Shaping a minibinder against a ParE-like toxin

A tyrosine stands out from a strand in the middle of the binding site, with acidic helix surfaces nearby. It belongs to the target, a ParE-like toxin domain-containing protein from a type II toxin-antitoxin system of Gammaproteobacteria. The binder is an 89-residue minibinder. All structures here are computed, and each effect on binding is a prediction drawn from the modelled interface rather than a measurement.

The target sequence is: MSEEQNQAEIEVYQTNRFEKALDKLPQQFRSVVEDEIDAIVENPELGELKKGDLSYLRVHKFKLNNQLTLLGYSWNQSQLIIHLLSLGSHENFYQQQKKMRKSDLKLIR

The starting binder sequence is: MSRYERAERRLRRINELSREKDPDSPLQVIPRKNYPVVTGFDSPYGPLLRRIARAIPAVQRAEGTPEEERLLDELERLLDELERVVRAR

In the starting model, the binder's second strand pairs with the target's strand, binder Val38 making backbone hydrogen bonds to target Val12 and Gln14. The central tyrosine, target Tyr13, lies against binder Val38, Phe41 and Arg50. Binder Tyr35 covers a hydrophobic patch of target Val12, Ile37 and Val41, and several binder arginines pair with acidic residues around the site. Each step mutates the current lead, meaning the best design so far, and is judged against it.

Step 1 makes the mutation Pro36→Ala, and predicted affinity rises sharply. The position lies in the binder's second strand, where proline and alanine alike only graze target Val12, so direct contacts do not explain the gain. Proline lacks an amide hydrogen and restricts the backbone, and its removal plausibly lets the strand settle into a better pairing geometry. Ala36 is carried forward in the current lead.

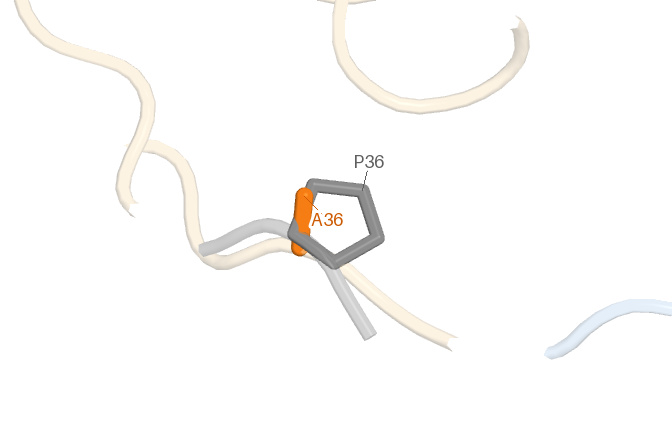
Pro36→Ala is shown with the old side chain in gray and the new one in orange; target residues, blue in these close-ups, are too distant to be drawn here. Throughout, dashed lines are the polar contacts of just the one model drawn; the discussion ignores those that don't recur across predictions.

Carrying Arg32→Ile in step 2, the modelled complex appears far less stable than that of the current lead. Arg32, on the binder's first strand, rests against target Glu34 and forms salt bridges with it and with target Asp38. Isoleucine still touches Glu34 but cannot pair with either charge, and binder Tyr35 also loses its hydrogen bond to Asp38. New packing of binder Val37 against target Tyr13 and Leu84 apparently cannot repay these polar losses. Arg32 stays.

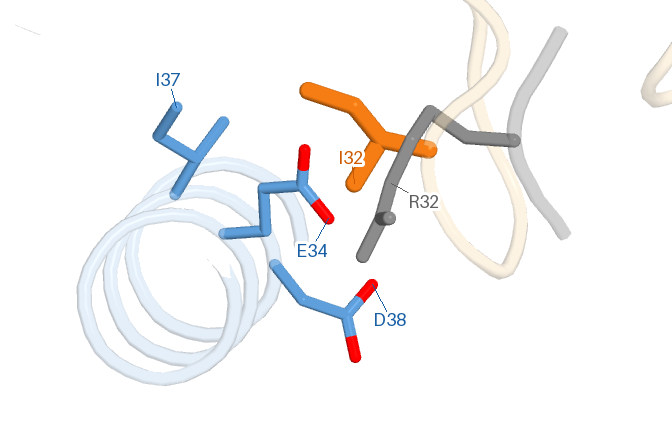
Arg32→Ile is shown with target Glu34, Ile37 and Asp38.

In the Tyr45→Phe variant of step 3, predicted binding is about as strong as in the current lead. Neither ring makes a lasting contact with the target from this binder loop, so the missing hydroxyl probably has no role at the interface. The mutation is not kept.

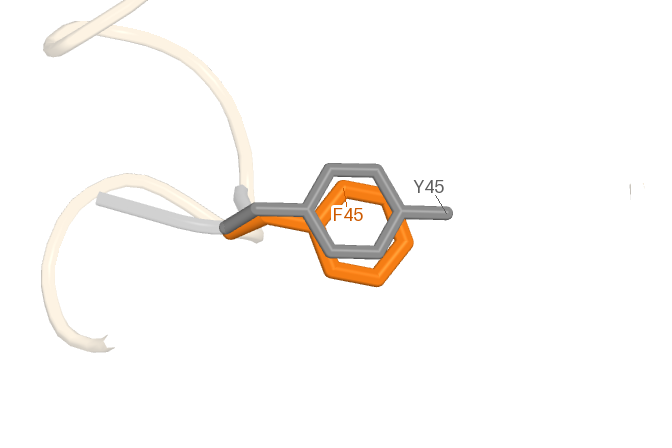
Tyr45→Phe is shown with no target residue near enough to draw.

Step 4 introduces Val37→Phe, and predicted affinity falls steeply. From the binder's second strand, valine fits against target Val12 and Gln14. Phenylalanine retains these partners and reaches target Leu22, while binder Arg32 gains a salt bridge to target Asp35. The added contacts do not account for the loss; one possibility is that the ring is too bulky for the paired strands to sit comfortably. Val37 is retained.

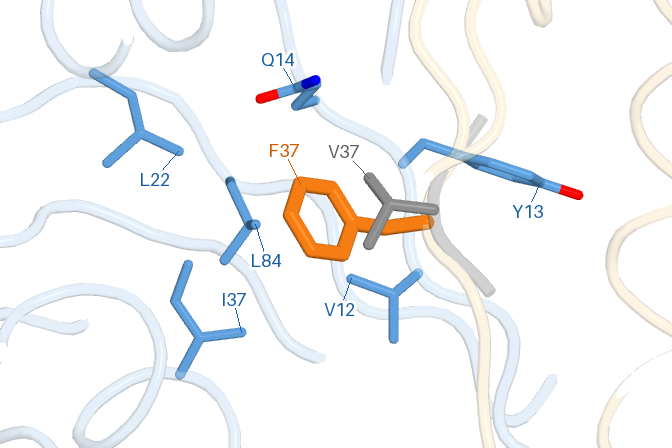
Val37→Phe is shown among target Val12, Tyr13, Gln14, Leu22, Ile37 and Leu84.

With Val38→Ile + Thr39→Ile in step 5, the computed complex looks about as stable as that of the current lead. Both positions lie on the binder's pairing strand. Ile38 preserves the backbone hydrogen bonds and the contact with target Tyr13. Ile39 exchanges threonine's hydrogen bond to target Gln14 for packing against Gln14 and Glu19, and binder Asp24 gains a backbone hydrogen bond with target Asn16. Like the residues it replaces, isoleucine is beta-branched and suits a strand, which may explain the tolerance. Neither mutation is adopted.

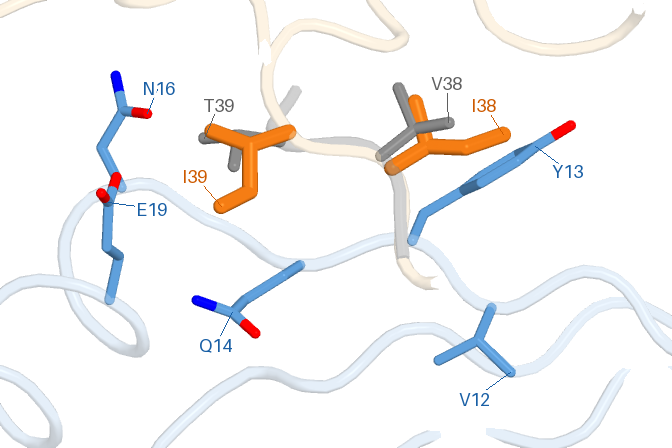
Val38→Ile + Thr39→Ile is shown with target Val12, Tyr13, Gln14, Asn16 and Glu19.

The Glu67→Val variant of step 6 is expected to hold the target about as tightly as the current lead does. This position in the binder's third helix has no steady partner on the target before or after, so its charge seems to matter little to the interface. The lead is unchanged.

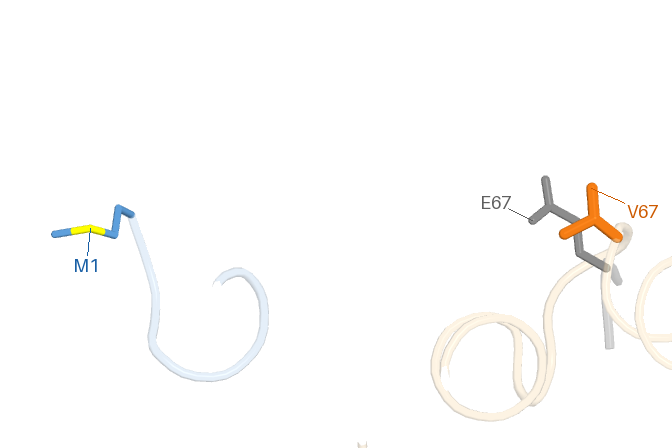
Glu67→Val is shown with target Met1.

Step 7 combines Val38→Tyr + Gly40→Phe, and computed affinity is much lower. Tyr38 keeps the strand pairing and the packing against target Tyr13, and adds a hydrogen bond to that residue. In the following loop, where glycine has no stable contact, Phe40 lies against target Tyr13 and Leu107 and makes a backbone hydrogen bond to Gln14. Meanwhile binder Phe41 loses its hold on target Tyr13, His83 and Leu107. The new rings appear to crowd an occupied surface, although this step alone cannot divide the blame. Both are discarded.

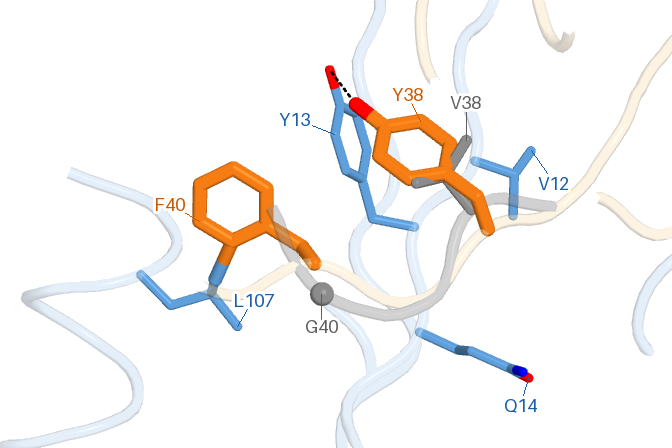
Val38→Tyr + Gly40→Phe is shown with target Val12, Tyr13, Gln14 and Leu107.

Carrying Val38→Phe + Arg54→Tyr in step 8, the complex is predicted to be far less stable than that of the current lead. Phe38 maintains the backbone pairing and still touches target Tyr13. In the binder's second helix, Tyr54 replaces a salt bridge to target Glu11 with a hydrogen bond and packing. Binder Arg50 leaves target Tyr13 and binder Phe41 leaves target His83, while binder Asp24 and Arg32 pick up target Lys20 and Asp35, respectively. Crowding at position 38, the lost charge pair, or both could be responsible. The lead stands.

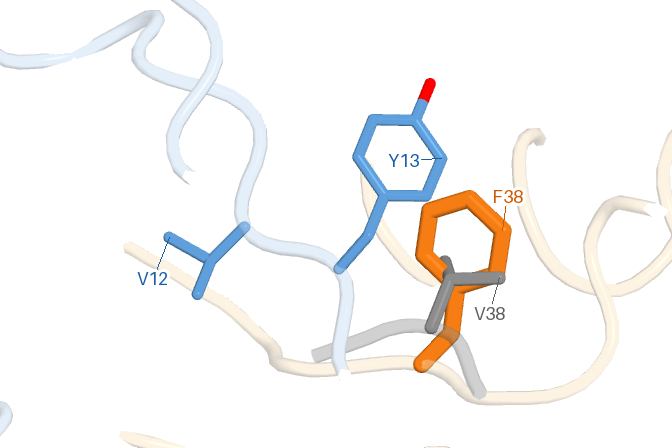
Val38→Phe is shown with target Val12 and Tyr13.

In the Glu67→Gln variant of step 9, modelled binding is about as strong as in the current lead. The neutral amide, like the glutamate it replaces, finds no persistent contact with the target from the third helix. This agrees with the valine result, and Glu67 remains.

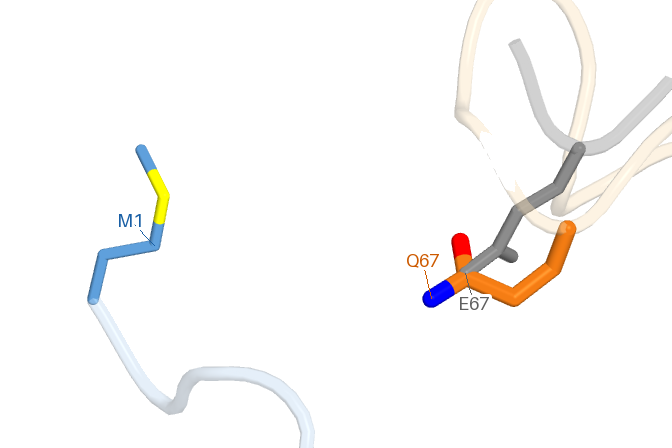
Glu67→Gln is shown with target Met1.

Step 10 makes Arg32→Asp, and predicted affinity goes down. The salt bridges from the binder's first strand to target Glu34 and Asp38 disappear, and the new carboxylate sits near the like charge of Asp38. Together with the isoleucine result, this suggests that the acidic patch prefers a long, positive side chain, though charge alone does not explain why isoleucine fares worse than aspartate. Arg32 is kept.

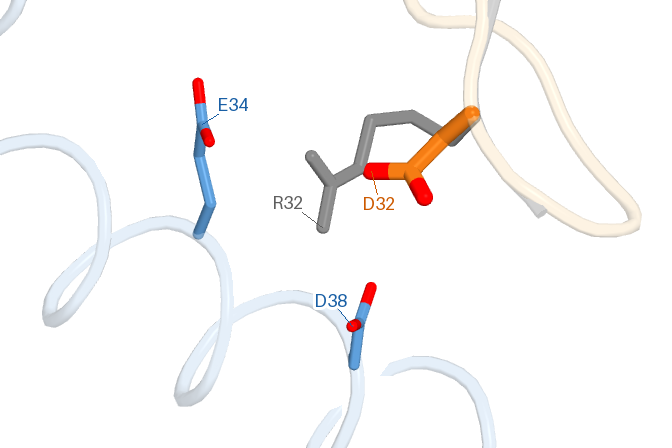
Arg32→Asp is shown with target Glu34 and Asp38.

With Ala36→Arg + Phe41→Tyr in step 11, the modelled complex appears much less stable than that of the current lead. In the lead, strand residue Ala36 only brushes target Val12, and loop residue Phe41 nestles against target Tyr13, His83 and Leu107. The variant cannot be placed reliably on the target, so its contacts offer no explanation and neither mutation can be singled out. Both are dropped.

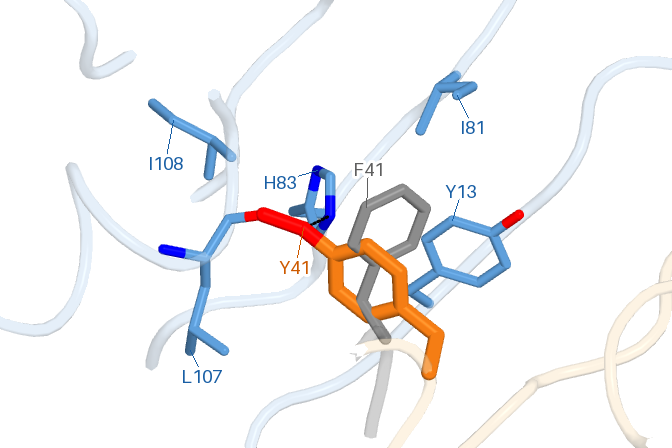
Phe41→Tyr is shown with target Tyr13, Ile81, His83, Leu107 and Ile108.

In the Tyr35→Met variant of step 12, the predicted hold on the target is far weaker than in the current lead. Tyrosine does double duty from the binder's second strand, covering target Val12, Ile37 and Val41 while hydrogen bonding to Asp38. Methionine touches Ile37, Asp38 and Val41 but gives up Val12 and the hydrogen bond. Binder Thr39 gains a hydrogen bond to target Glu19, evidently too little to compensate. A rigid ring with a polar tip seems well matched to a hydrophobic patch bordered by an acid, and Tyr35 stays.

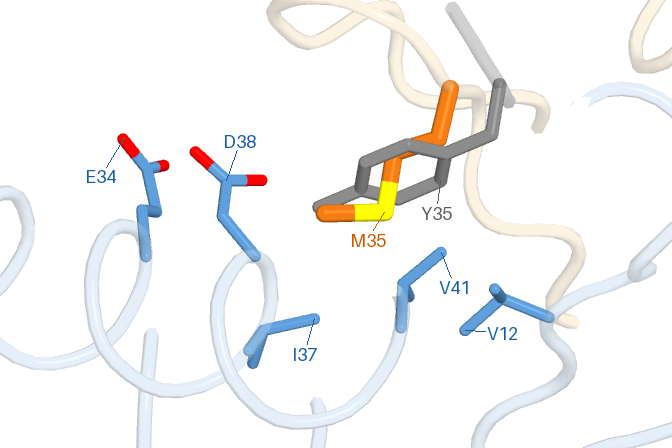
Tyr35→Met is shown with target Val12, Glu34, Ile37, Asp38 and Val41.

Step 13 pairs Phe41→Pro + Gln60→Arg, and computed affinity declines. In the binder loop, proline keeps contact with target Tyr13 and Leu107 but no longer reaches His83. Position 60, in the second helix, makes no steady contact as either residue. Proline may constrain the loop unfavorably, but its effect cannot be separated from that of the added charge. Neither mutation goes forward.

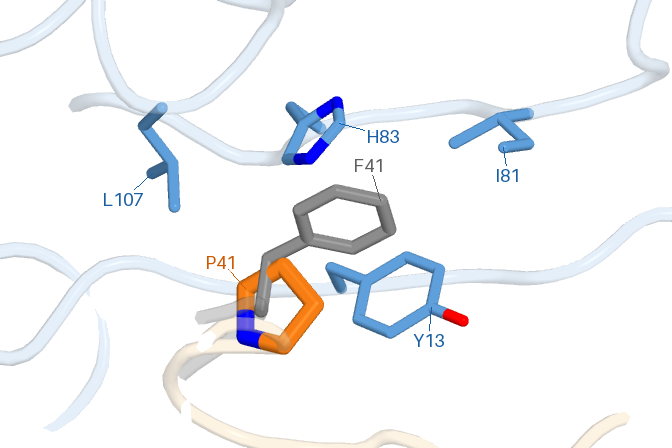
Phe41→Pro is shown with target Tyr13, Ile81, His83 and Leu107.

Carrying Arg32→Tyr + Tyr35→Leu in step 14, the complex is computed to be less stable than that of the current lead. Tyr32 trades arginine's salt bridges for a hydrogen bond to target Gln14 and packing against Leu22, Glu34 and Ile37. Leu35 retains target Val12 and Ile37 but loses Val41 and the hydrogen bond to Asp38. Binder Lys33 now engages target Ser31 and forms a salt bridge with Asp35. These new contacts may be why the pair costs less than Arg32→Ile or Tyr35→Met alone, but the lead is unchanged.

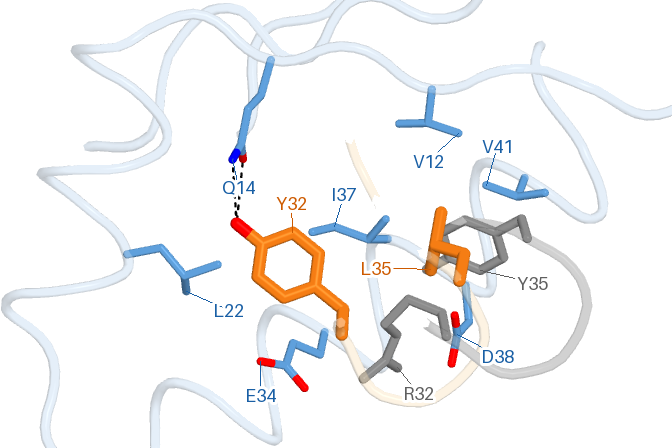
Arg32→Tyr + Tyr35→Leu is shown with target Val12, Gln14, Leu22, Glu34, Ile37, Asp38 and Val41.

The Thr39→Tyr variant of step 15 is predicted to bind far more weakly than the current lead. On the pairing strand, the hydrogen bond to target Gln14 gives way to packing against Gln14 and Glu19 and a hydrogen bond to Glu19. Binder Phe41 also slips off target Leu107. Since the Ile39 variant loses the same hydrogen bond without an overall penalty, the ring's bulk or its lack of beta-branching is the likelier cause. Thr39 is retained.

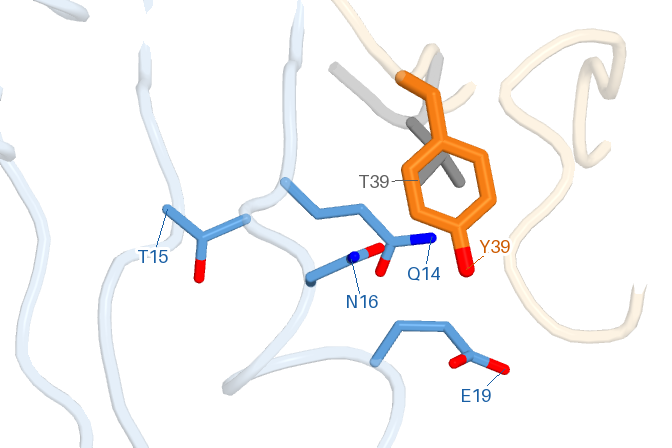
Thr39→Tyr is shown with target Gln14, Thr15, Asn16 and Glu19.

Step 16 makes Val38→Tyr on its own, and predicted affinity drops. The backbone hydrogen bonds to target Val12 and Gln14 survive, as does the contact with Tyr13, but binder Arg50 no longer lies against that tyrosine. The same loss accompanies Phe38 in step 8, suggesting that a ring here can displace its neighbors. The penalty is smaller than in step 7, which implies that Gly40→Phe adds a cost in that pair. Val38 stays.

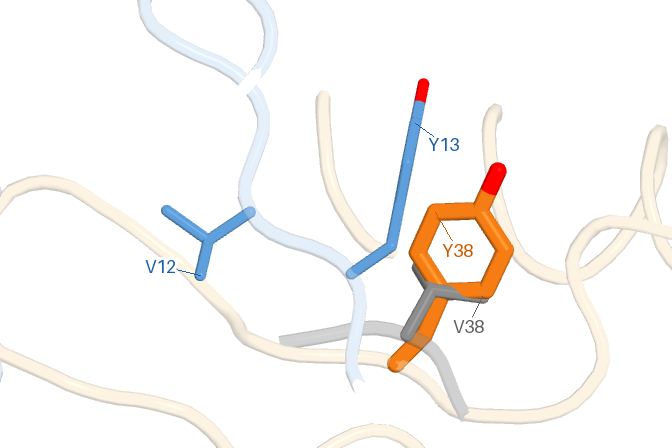
Val38→Tyr is shown with target Val12 and Tyr13.

With Glu16→Arg + Arg19→Pro in step 17, the modelled complex appears far more stable than that of the current lead. Both positions lie in the binder's first helix. Residue 16 has no lasting target contact in either form, and Pro19 only skims target Glu19, with which arginine forms a salt bridge. Elsewhere, binder Asp24 gains a backbone hydrogen bond with target Asn16, binder Arg32 adds a salt bridge to target Asp35, and binder Thr39 settles against target Glu19, while binder Arg61 loses its salt bridge to target Glu9. A shift in how the binder sits may underlie the gain, although similar contacts arise in variants that do not improve, and neither mutation can be credited alone. Both join Ala36 in the current lead.

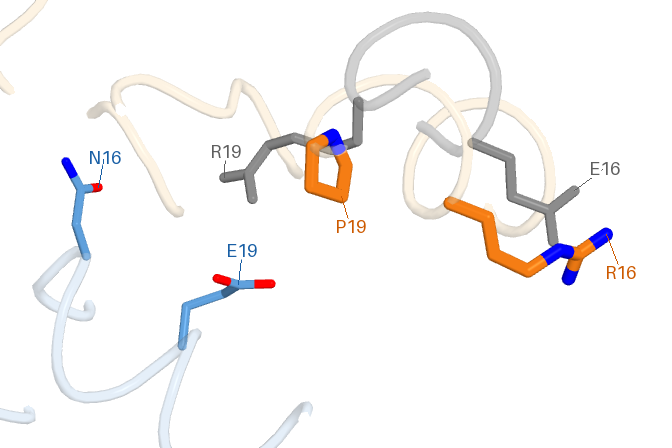
Glu16→Arg + Arg19→Pro is shown with target Asn16 and Glu19.

In the Phe41→Gly variant of step 18, predicted binding is about as strong as in this new lead. The phenylalanine ring touches target Tyr13, Gln14, His83 and Leu107, whereas glycine scarcely reaches Tyr13. The contacts do not explain why so much packing can go at so little cost. At least in this background the ring seems dispensable, which cautions against blaming earlier losses on its displaced contacts alone. The mutation is not adopted.

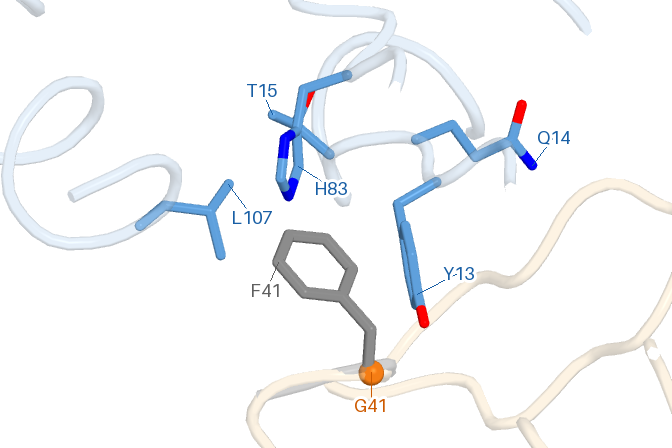
Phe41→Gly is shown with target Tyr13, Gln14, Thr15, His83 and Leu107.

The best design overall is the lead from step 17, carrying Glu16→Arg + Arg19→Pro + Pro36→Ala. It is predicted to bind far better than the starting design, and its interface is modelled with confidence.

The final binder sequence is: MSRYERAERRLRRINRLSPEKDPDSPLQVIPRKNYAVVTGFDSPYGPLLRRIARAIPAVQRAEGTPEEERLLDELERLLDELERVVRAR

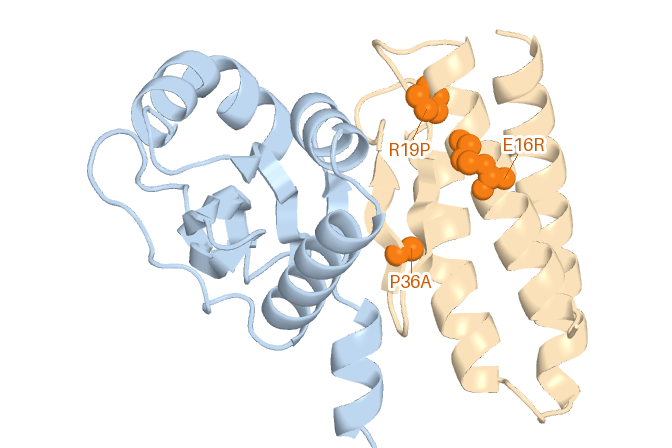
The whole final complex is shown with the target in pale blue, the binder in pale orange and the side chains that differ from the start as orange spheres.

Against this target, the predictions favor a binder strand that pairs with the backbone of target Val12 and Gln14, with alanine rather than proline at binder position 36. They favor compact, beta-branched residues at positions 37 to 39: valine, valine and threonine serve, and isoleucines at 38 and 39 are tolerated together. Every variant with an aromatic ring in this stretch fares worse, even when it adds contacts. Binder position 35 does best with tyrosine, which spans the target's hydrophobic patch and Asp38, and position 32 with arginine, facing target Glu34, Asp35 and Asp38. Aliphatic replacements at either position, or an acid at 32, are best avoided.

Around this core, the favored model keeps binder Arg50 against target Tyr13 and binder Arg54 paired with target Glu11, though neither is tested alone, and it includes Arg16 and Pro19 as a pair. Binder Phe41 can give way to glycine with little predicted change, while proline and tyrosine there appear only in unfavorable double mutants. The substitutions tried at positions 45 and 67, which lack steady contact with the target, offer no predicted gain.